Substitutions in a minibinder against a YbaK-like domain

This site posed a mixed chemical problem: a binder had to cover hydrophobic side chains and satisfy exposed backbone groups amid charges of both signs. The target was a YbaK/aminoacyl-tRNA synthetase-associated domain-containing protein from Alphaproteobacteria. All structures and outcomes here were computed, not measured.

Target: MKTYSEYLQSKKNSKDEQEFLVINQLNKLKFDFYIFEHPPLKTVEDSKNLRGEIKGGHTKNLFLRDKKKNNFLITTSEDQIIDLKKLEKKLSTGRLSFGSPERLYEFLGVKPGSVSPLALVNDQNNKVIFYIDKKLLNEKILNFHPLVNHLTISLKISDFKSYLNSINRTLNEIEFE

Starting binder, 68 residues: MDEREREFRELWERLSPEQRREARRLFVEVNRRHGLVVDEDEFERPFDYFEAMGMVEELLAVLRRLAR

The predicted pose of the binder on its target:
């Protein structure tokens, strides 16, 4: 694992600037956070194997839309079972479907496999409604992808909440029991 | 351009209607292993669904197995 300065030093000539949109913002906010480098996580099995090595809460992130073209980002524990029909009832949305890769990129600037709440920085017009599993708010540390799927960022829950405030995002709690 | 979408189309075309029904049942099981409970009617357009989920390789694995 690396600090911000250690990661920055190792990547002096990188042309891929997408992760730095978030990483530089976290550093500007003076958060103490760690960066884990790993192979791109292409399957759920790859993710499970790697996450056993990184402490703290791990998340599953669903980008959904309803019939009225409202967008939702739902962040839960990776172990939480999500029943789409029950979610529709809980949110009173009518039928939910997964947003296309094109829609995901348009609203959150990421590809499938790199979705996380850190991508809300790209939703400049507040067109994505963010819900987080209430259980995750009991974790001391949460792990998120910073717009790319070969990095994982460990953040204190208080710093995650401060990040959302810095980008003017409302945190909506949802309970899955 | 999209070789994975081309492979999907080729495999899907080779499946009988019965094999396509079996594929949809297997898609439900794949999603359940990933913590998602969805109905078979979510798979009207299977490639679009699995692409949105970042799970195209899982889709193709099911189809290759059925098309043997």
């Amino acid at each position: 694992m690396k600090t911000y300065s250690e990661y920055l030093q190792s990547k002096k000539n990188s042309k891929d600037e997408q992760e730095f949109l978030v990483i530089n913002q976290l550093n500007k906010l003076k958060f103490d956070f760690y960066i884990f480098e790993h192979p791109p996580l292409k399957t759920v099995e790859d993710s499970k194997n790697l996450r056993g090595e990184i402490k703290g809460g791990h998340t599953k992130n669903l980008f959904l839309r309803d019939k009225k073209k409202n967008n939702f980002l739902i962040t839960t524990s990776e172990d939480q079972i999500i029943d789409l029909k029950k979610l529709e009832k809980k949110l009173s949305t009518g039928r939910l479907s997964f947003g296309s890769p094109e829609r995901l990129y348009e609203f959150l600037g990421v590809k499938p496999g790199s979705v996380s709440p850190l991508a809300l920085v790209n939703d400049q017009n507040n067109k994505v409604i963010f819900y987080i599993d209430k259980k995750l708010l009991n974790e001391k540390i949460l792990n998120f992808h910073p717009l790319v799927n070969h990095l994982t960022i460990s953040l204190k829950i208080s710093d995650f909440k401060s990040y959302l405030n810095s980008i003017n995002r409302t945190l909506n709690e949802i309970e899955f029991e | 351009m999209d070789e994975r979408e081309r492979e999907f189309r080729e495999l899907w075309e080779r499946l009988s209607p019965e094999q396509r029904r079996e594929a949809r049942r297997l898609f439900v099981e794949v999603n359940r292993r990933h913590g998602l409970v969805v109905d078979e009617d979510e798979f009207e357009r299977p490639f679009d669904y699995f692409e949105a989920m970042g799970m195209v390789e899982e889709l193709l694995a099911v189809l290759r197995r059925l098309a043997r």

Substitutions were always in the binder, and each trial was built on the best design so far, the parent sequence.

Trial 1. Aspartate 39 to arginine with alanine 52 to glutamine was predicted to bind better than the parent sequence. In the binder's central loop, Asp39 had only grazed target Lys85. Arg39 lay against target Lys85 and Arg95, despite their like charge, and formed a salt bridge with neighbouring Glu88. In helix 3, Gln52 added a hydrogen bond to the target's Gly99 backbone, which alanine's methyl could not make. Binder Glu42 traded target Arg95 for hydrogen bonds to Ser97 and the Phe98 backbone. Both substitutions were kept.

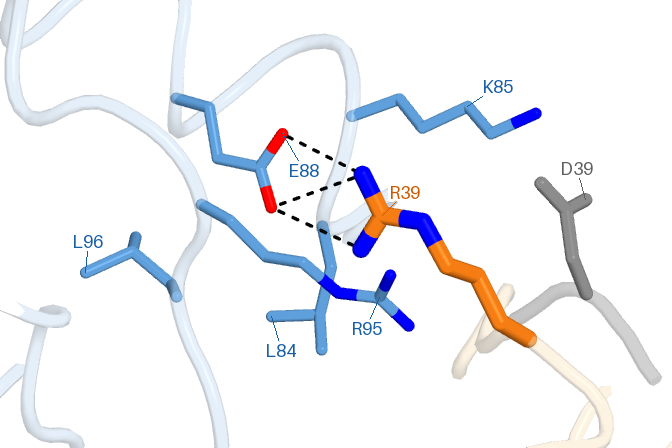
Aspartate 39 to arginine near target Lys85, Glu88 and Arg95, with the old side chain gray, the new one orange and the target blue. Dashes in these pictures mark polar contacts in a single prediction; the discussion ignores those that don't recur across predictions.

Trial 2. Once arginine 39 to histidine, arginine 45 to phenylalanine and methionine 53 to leucine were introduced, the predicted interaction weakened sharply. His39 hydrogen-bonded to target Lys85, but the salt bridges from positions 39 and 45 to target Glu88 and Glu102 both disappeared, a likely cause. Leu53 touched target Phe98, as methionine had.

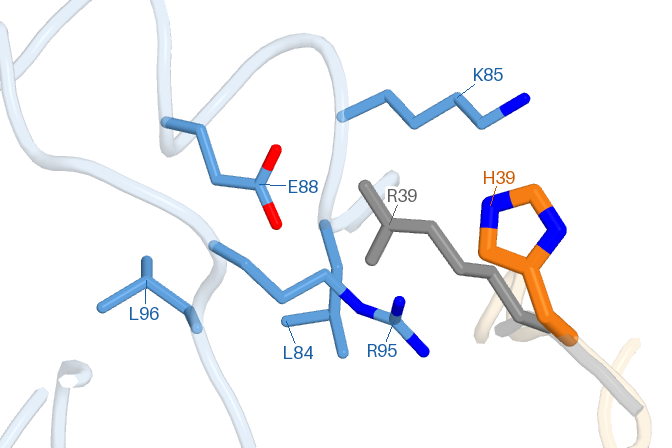
Arginine 39 to histidine, with target Lys85, Glu88 and Arg95.

Trial 3. The variant with valine 37 to serine and glutamine 52 to proline seemed a far weaker binder when modelled, with no reliable placement on the target. Val37 had made backbone hydrogen bonds to target Ile82 and Leu84. Serine may have supported that extended pairing less well, or proline may have disrupted helix 3.

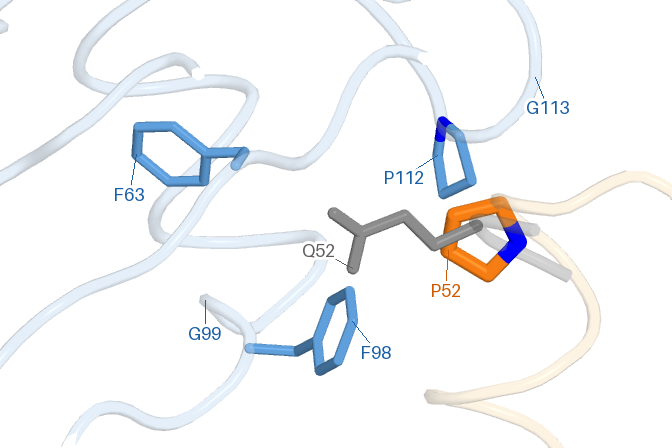
Glutamine 52 to proline, overlaid on the earlier pose near target Phe98, Gly99 and Pro112.

Trial 4. Arginine 39 to tryptophan and aspartate 41 to tyrosine: predicted binding deteriorated. Both rings rested against target Lys85, and Tyr41 also against Arg95, but these loop positions lost their salt bridges to target Glu88 and Arg95. Aromatic contact apparently made a poor replacement for charge pairing here.

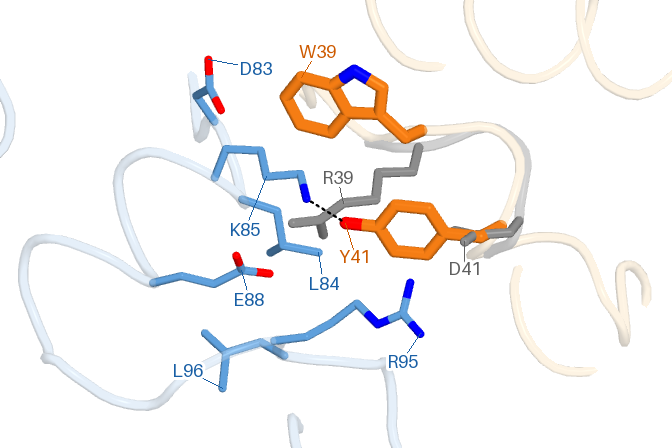
Arginine 39 to tryptophan and aspartate 41 to tyrosine, with target Lys85, Glu88 and Arg95.

Trial 5. Leucine 36 to glycine with aspartate 41 to glutamate was predicted to be far worse than the parent sequence. Glu41 preserved the salt bridge to target Arg95, so suspicion fell on Gly36, which gave up leucine's hydrophobic contact with target Ile82 and probably loosened the loop.

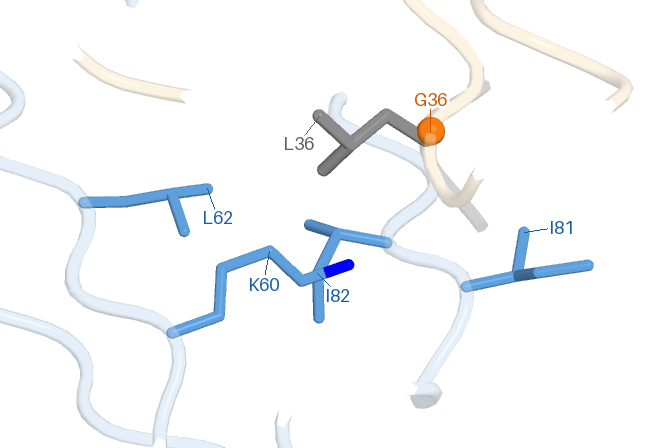
Leucine 36 to glycine, with target Leu62, Ile81 and Ile82.

Trial 6. With aspartate 48 to glutamate, glutamine 52 to lysine and glutamate 58 to lysine in place, the computed interaction weakened. In helix 3, Glu48 lost aspartate's contact with target Pro101, and Lys52 lost the hydrogen bond to target Gly99. Position 58, in helix 4, had been marginal already. No new contact at these positions made up for the losses.

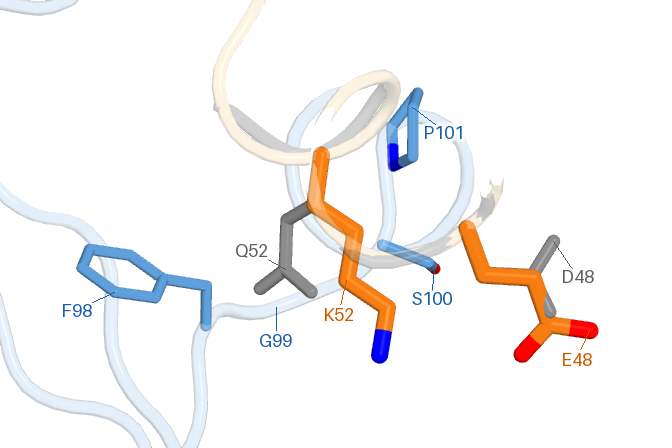
Glutamine 52 to lysine and aspartate 48 to glutamate near target Gly99 and Pro101, with the old binder overlaid on the new pose.

Trial 7. Modelled with the target, the variant carrying arginine 39 to alanine and glutamate 42 to glutamine looked a weaker binder. Ala39 could not bridge to target Glu88. Gln42 hydrogen-bonded there instead, leaving target Ser97 and Phe98. Binder Asp41 gained a salt bridge to target Lys85, while the one from binder Arg45 to target Glu102 broke.

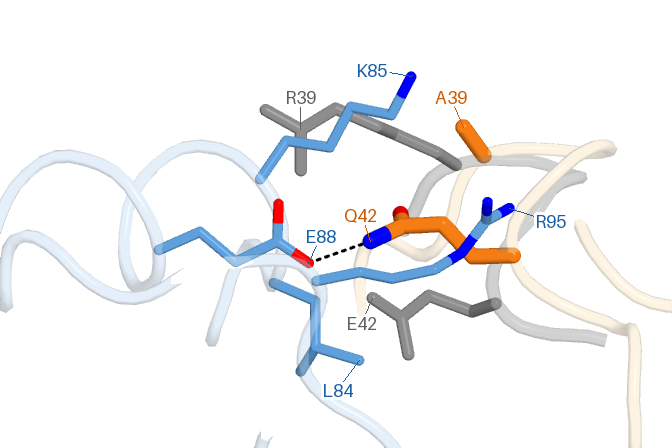
Glutamate 42 to glutamine and arginine 39 to alanine near target Lys85 and Glu88, with the old binder overlaid on the new pose.

Trial 8. Glycine 35 to isoleucine, leucine 36 to phenylalanine and arginine 39 to lysine: predicted binding fell below the parent sequence. The binder shifted, with Ile35 against target Leu62 and Ile82, and Phe36 over at target Phe98. Backbone hydrogen bonds from positions 35 and 37 to target Ile82 and Leu84 were lost, suggesting that the extra bulk displaced the loop. Lys39 kept the charge but found no stable partner.

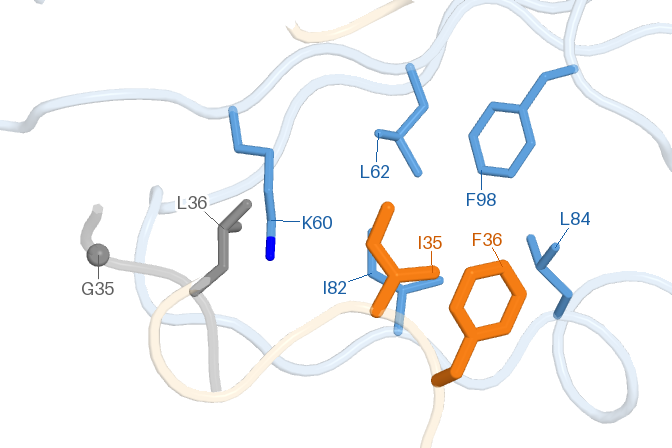
Glycine 35 to isoleucine and leucine 36 to phenylalanine near target Leu62, Ile82 and Phe98, with the old binder overlaid on the new pose.

Trial 9. Valine 37 to phenylalanine, glycine 54 to serine and glutamate 57 to aspartate together were predicted to outperform the parent sequence. Phe37 retained valine's backbone pairing and contact with target Asp83, and its larger ring also reached target Ile81, plausibly burying more hydrophobic surface. Ser54 only skimmed target Leu41 to Val44, Asp57 drew back from target Thr43, and binder Gln52 lost its bond to target Gly99. All three substitutions were carried forward.

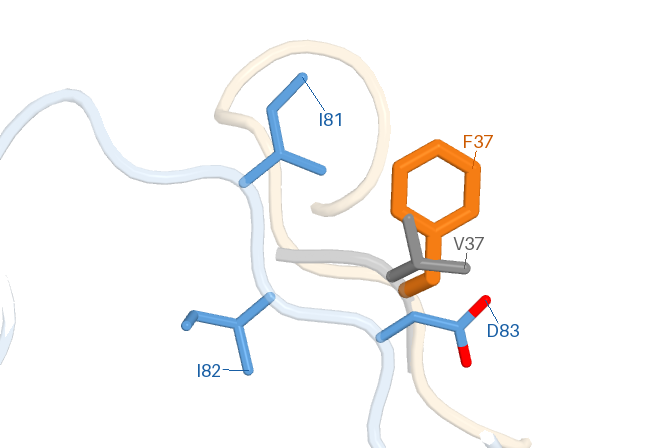
Valine 37 to phenylalanine, with target Ile81, Ile82 and Asp83.

Trial 10. After phenylalanine 37 to valine and glutamine 52 to tryptophan were introduced, the predicted interaction weakened. Val37 kept the backbone pairing but lost target Ile81, while Trp52 merely brushed target Gly113. The binder shifted, and its Arg45 parted from target Glu102. This fitted a benefit from Phe37, though tryptophan could also have been responsible.

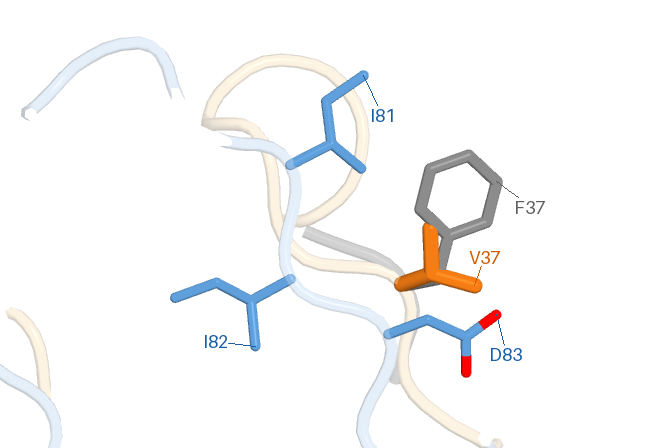
Phenylalanine 37 to valine, with target Ile81, Ile82 and Asp83.

Trial 11. The variant combining arginine 4 to glutamate, phenylalanine 37 to leucine and arginine 45 to lysine appeared far weaker in the modelled complex. The pose moved and none of the three held a lasting contact. Gone were the hydrogen bond from Arg4 in helix 1 to the target's Lys42 backbone, the pairing at position 37, and the salt bridge to target Glu102. Which loss drove the others was unclear.

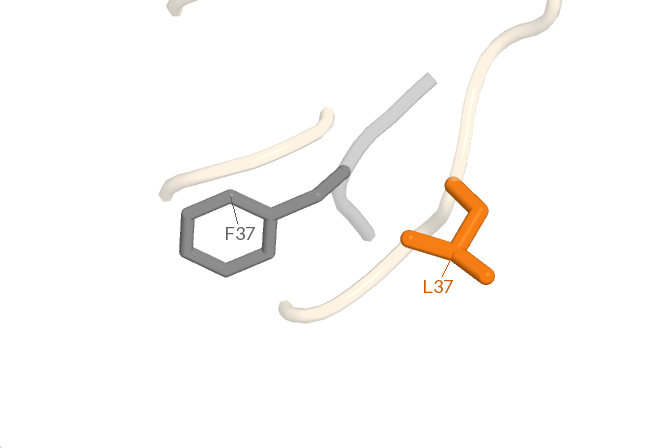
Phenylalanine 37 to leucine, with the old binder overlaid on the new pose and no target residue close enough to draw.

Trial 12. Glutamate 42 to serine and glutamate 51 to valine: predicted binding improved over the parent sequence. Ser42 gave up glutamate's hydrogen bonds and sat against target Phe98, which binder Val38 now also reached. In helix 3, Val51 met target Pro112, which glutamate had hardly touched. Smaller, uncharged side chains probably suited these nonpolar surfaces. Binder Asp2 also gained a salt bridge to target Lys42, and both substitutions were kept.

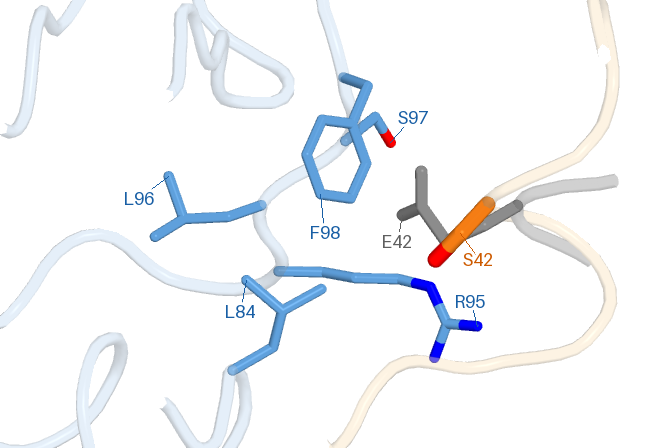
Glutamate 42 to serine, with target Arg95, Ser97 and Phe98.

Trial 13. Histidine 34 to phenylalanine with serine 42 to leucine was predicted to be far worse, and no dependable complex emerged. His34, in helix 2, had rested on target Val44, and Ser42 on target Phe98. Either replacement might have fitted badly, but the contacts could not settle it.

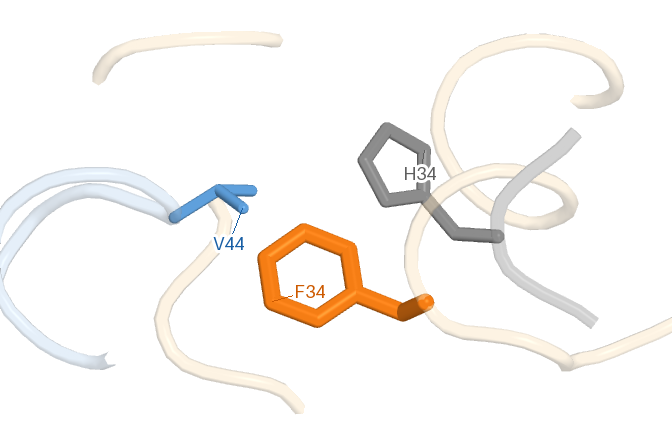
Histidine 34 to phenylalanine, with target Val44.

Trial 14. Once glycine 35 to glutamine, leucine 36 to phenylalanine and aspartate 48 to arginine were introduced, the computed interaction weakened greatly, leaving the binder's placement uncertain. As in trial 8, enlarging positions 35 and 36 may have crowded the loop beside target Ile82. Replacing Asp48, which had touched target Pro101 and Pro112, could also have contributed.

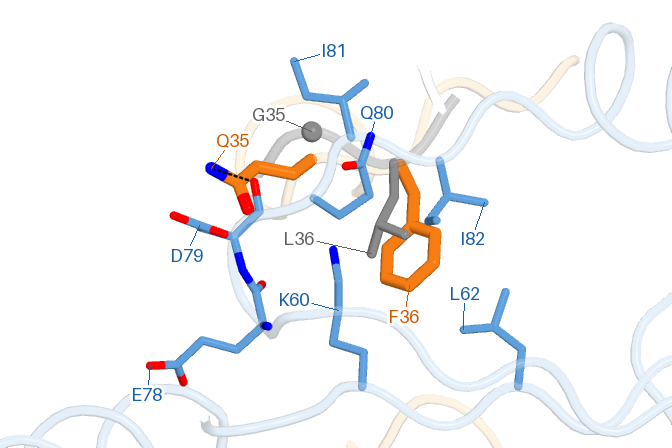
Glycine 35 to glutamine and leucine 36 to phenylalanine, with target Lys60, Leu62 and Ile82.

Trial 15. The modelled variant with glutamine 52 to tyrosine and methionine 55 to alanine was seemingly a far weaker binder. By now Gln52 hydrogen-bonded to the backbone of target Asn61 and Gly113, and touched Pro112 and Val115. In a shifted pose, Tyr52 lay instead by target Phe98 and Pro101, bonding to the Gly99 backbone. Ala55, in helix 4, lost methionine's backbone hydrogen bond with target Lys42. The new contacts apparently could not replace the old anchors.

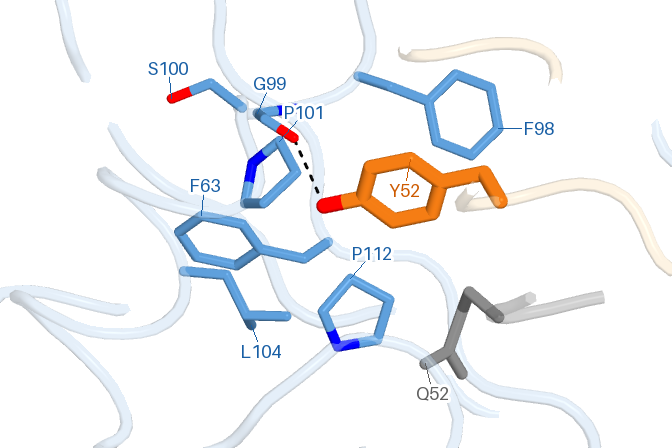
Glutamine 52 to tyrosine, with target Phe98, Gly99, Pro101 and Pro112.

The best design came from trial 12 and combined the substitutions of trials 1, 9 and 12. It was predicted to bind far better than the start, with a confidently modelled interface.

Final binder: MDEREREFRELWERLSPEQRREARRLFVEVNRRHGLFVREDSFERPFDYFVQMSMVDELLAVLRRLAR

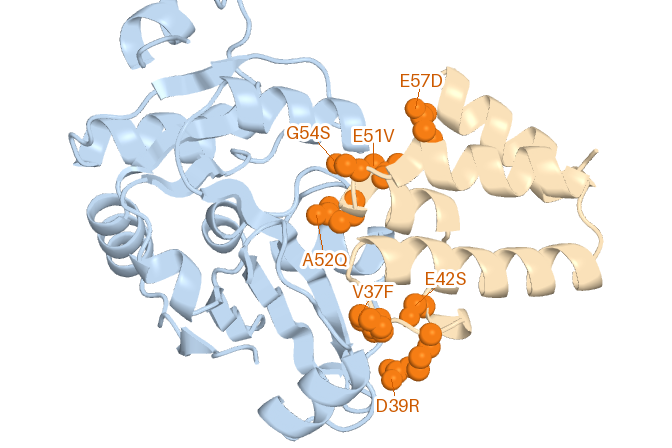
The whole final complex, with the target pale blue, the binder pale orange and side chains that differ from the start as orange spheres.

Although no substitution was tested alone, the predictions favored a binder loop paired backbone to backbone with target Ile82 and Leu84, carrying glycine at 35, leucine at 36 and an aromatic ring at 37. Around it they favored binder Arg39, Asp41 and Arg45, bridging to target Glu88, Arg95 and Glu102. Small, uncharged side chains at 42 and 51 suited target Phe98 and Pro112, and glutamine at 52 offered an amide to the target's backbone. Binder His34 and residues 54 to 58 held the target stretch from Leu41 to Val44. The predictions argued against enlarging 35 and 36 together, stripping the side chain from 36, replacing Arg39 or Arg45 even with lysine, and putting proline, lysine or a large ring at 52.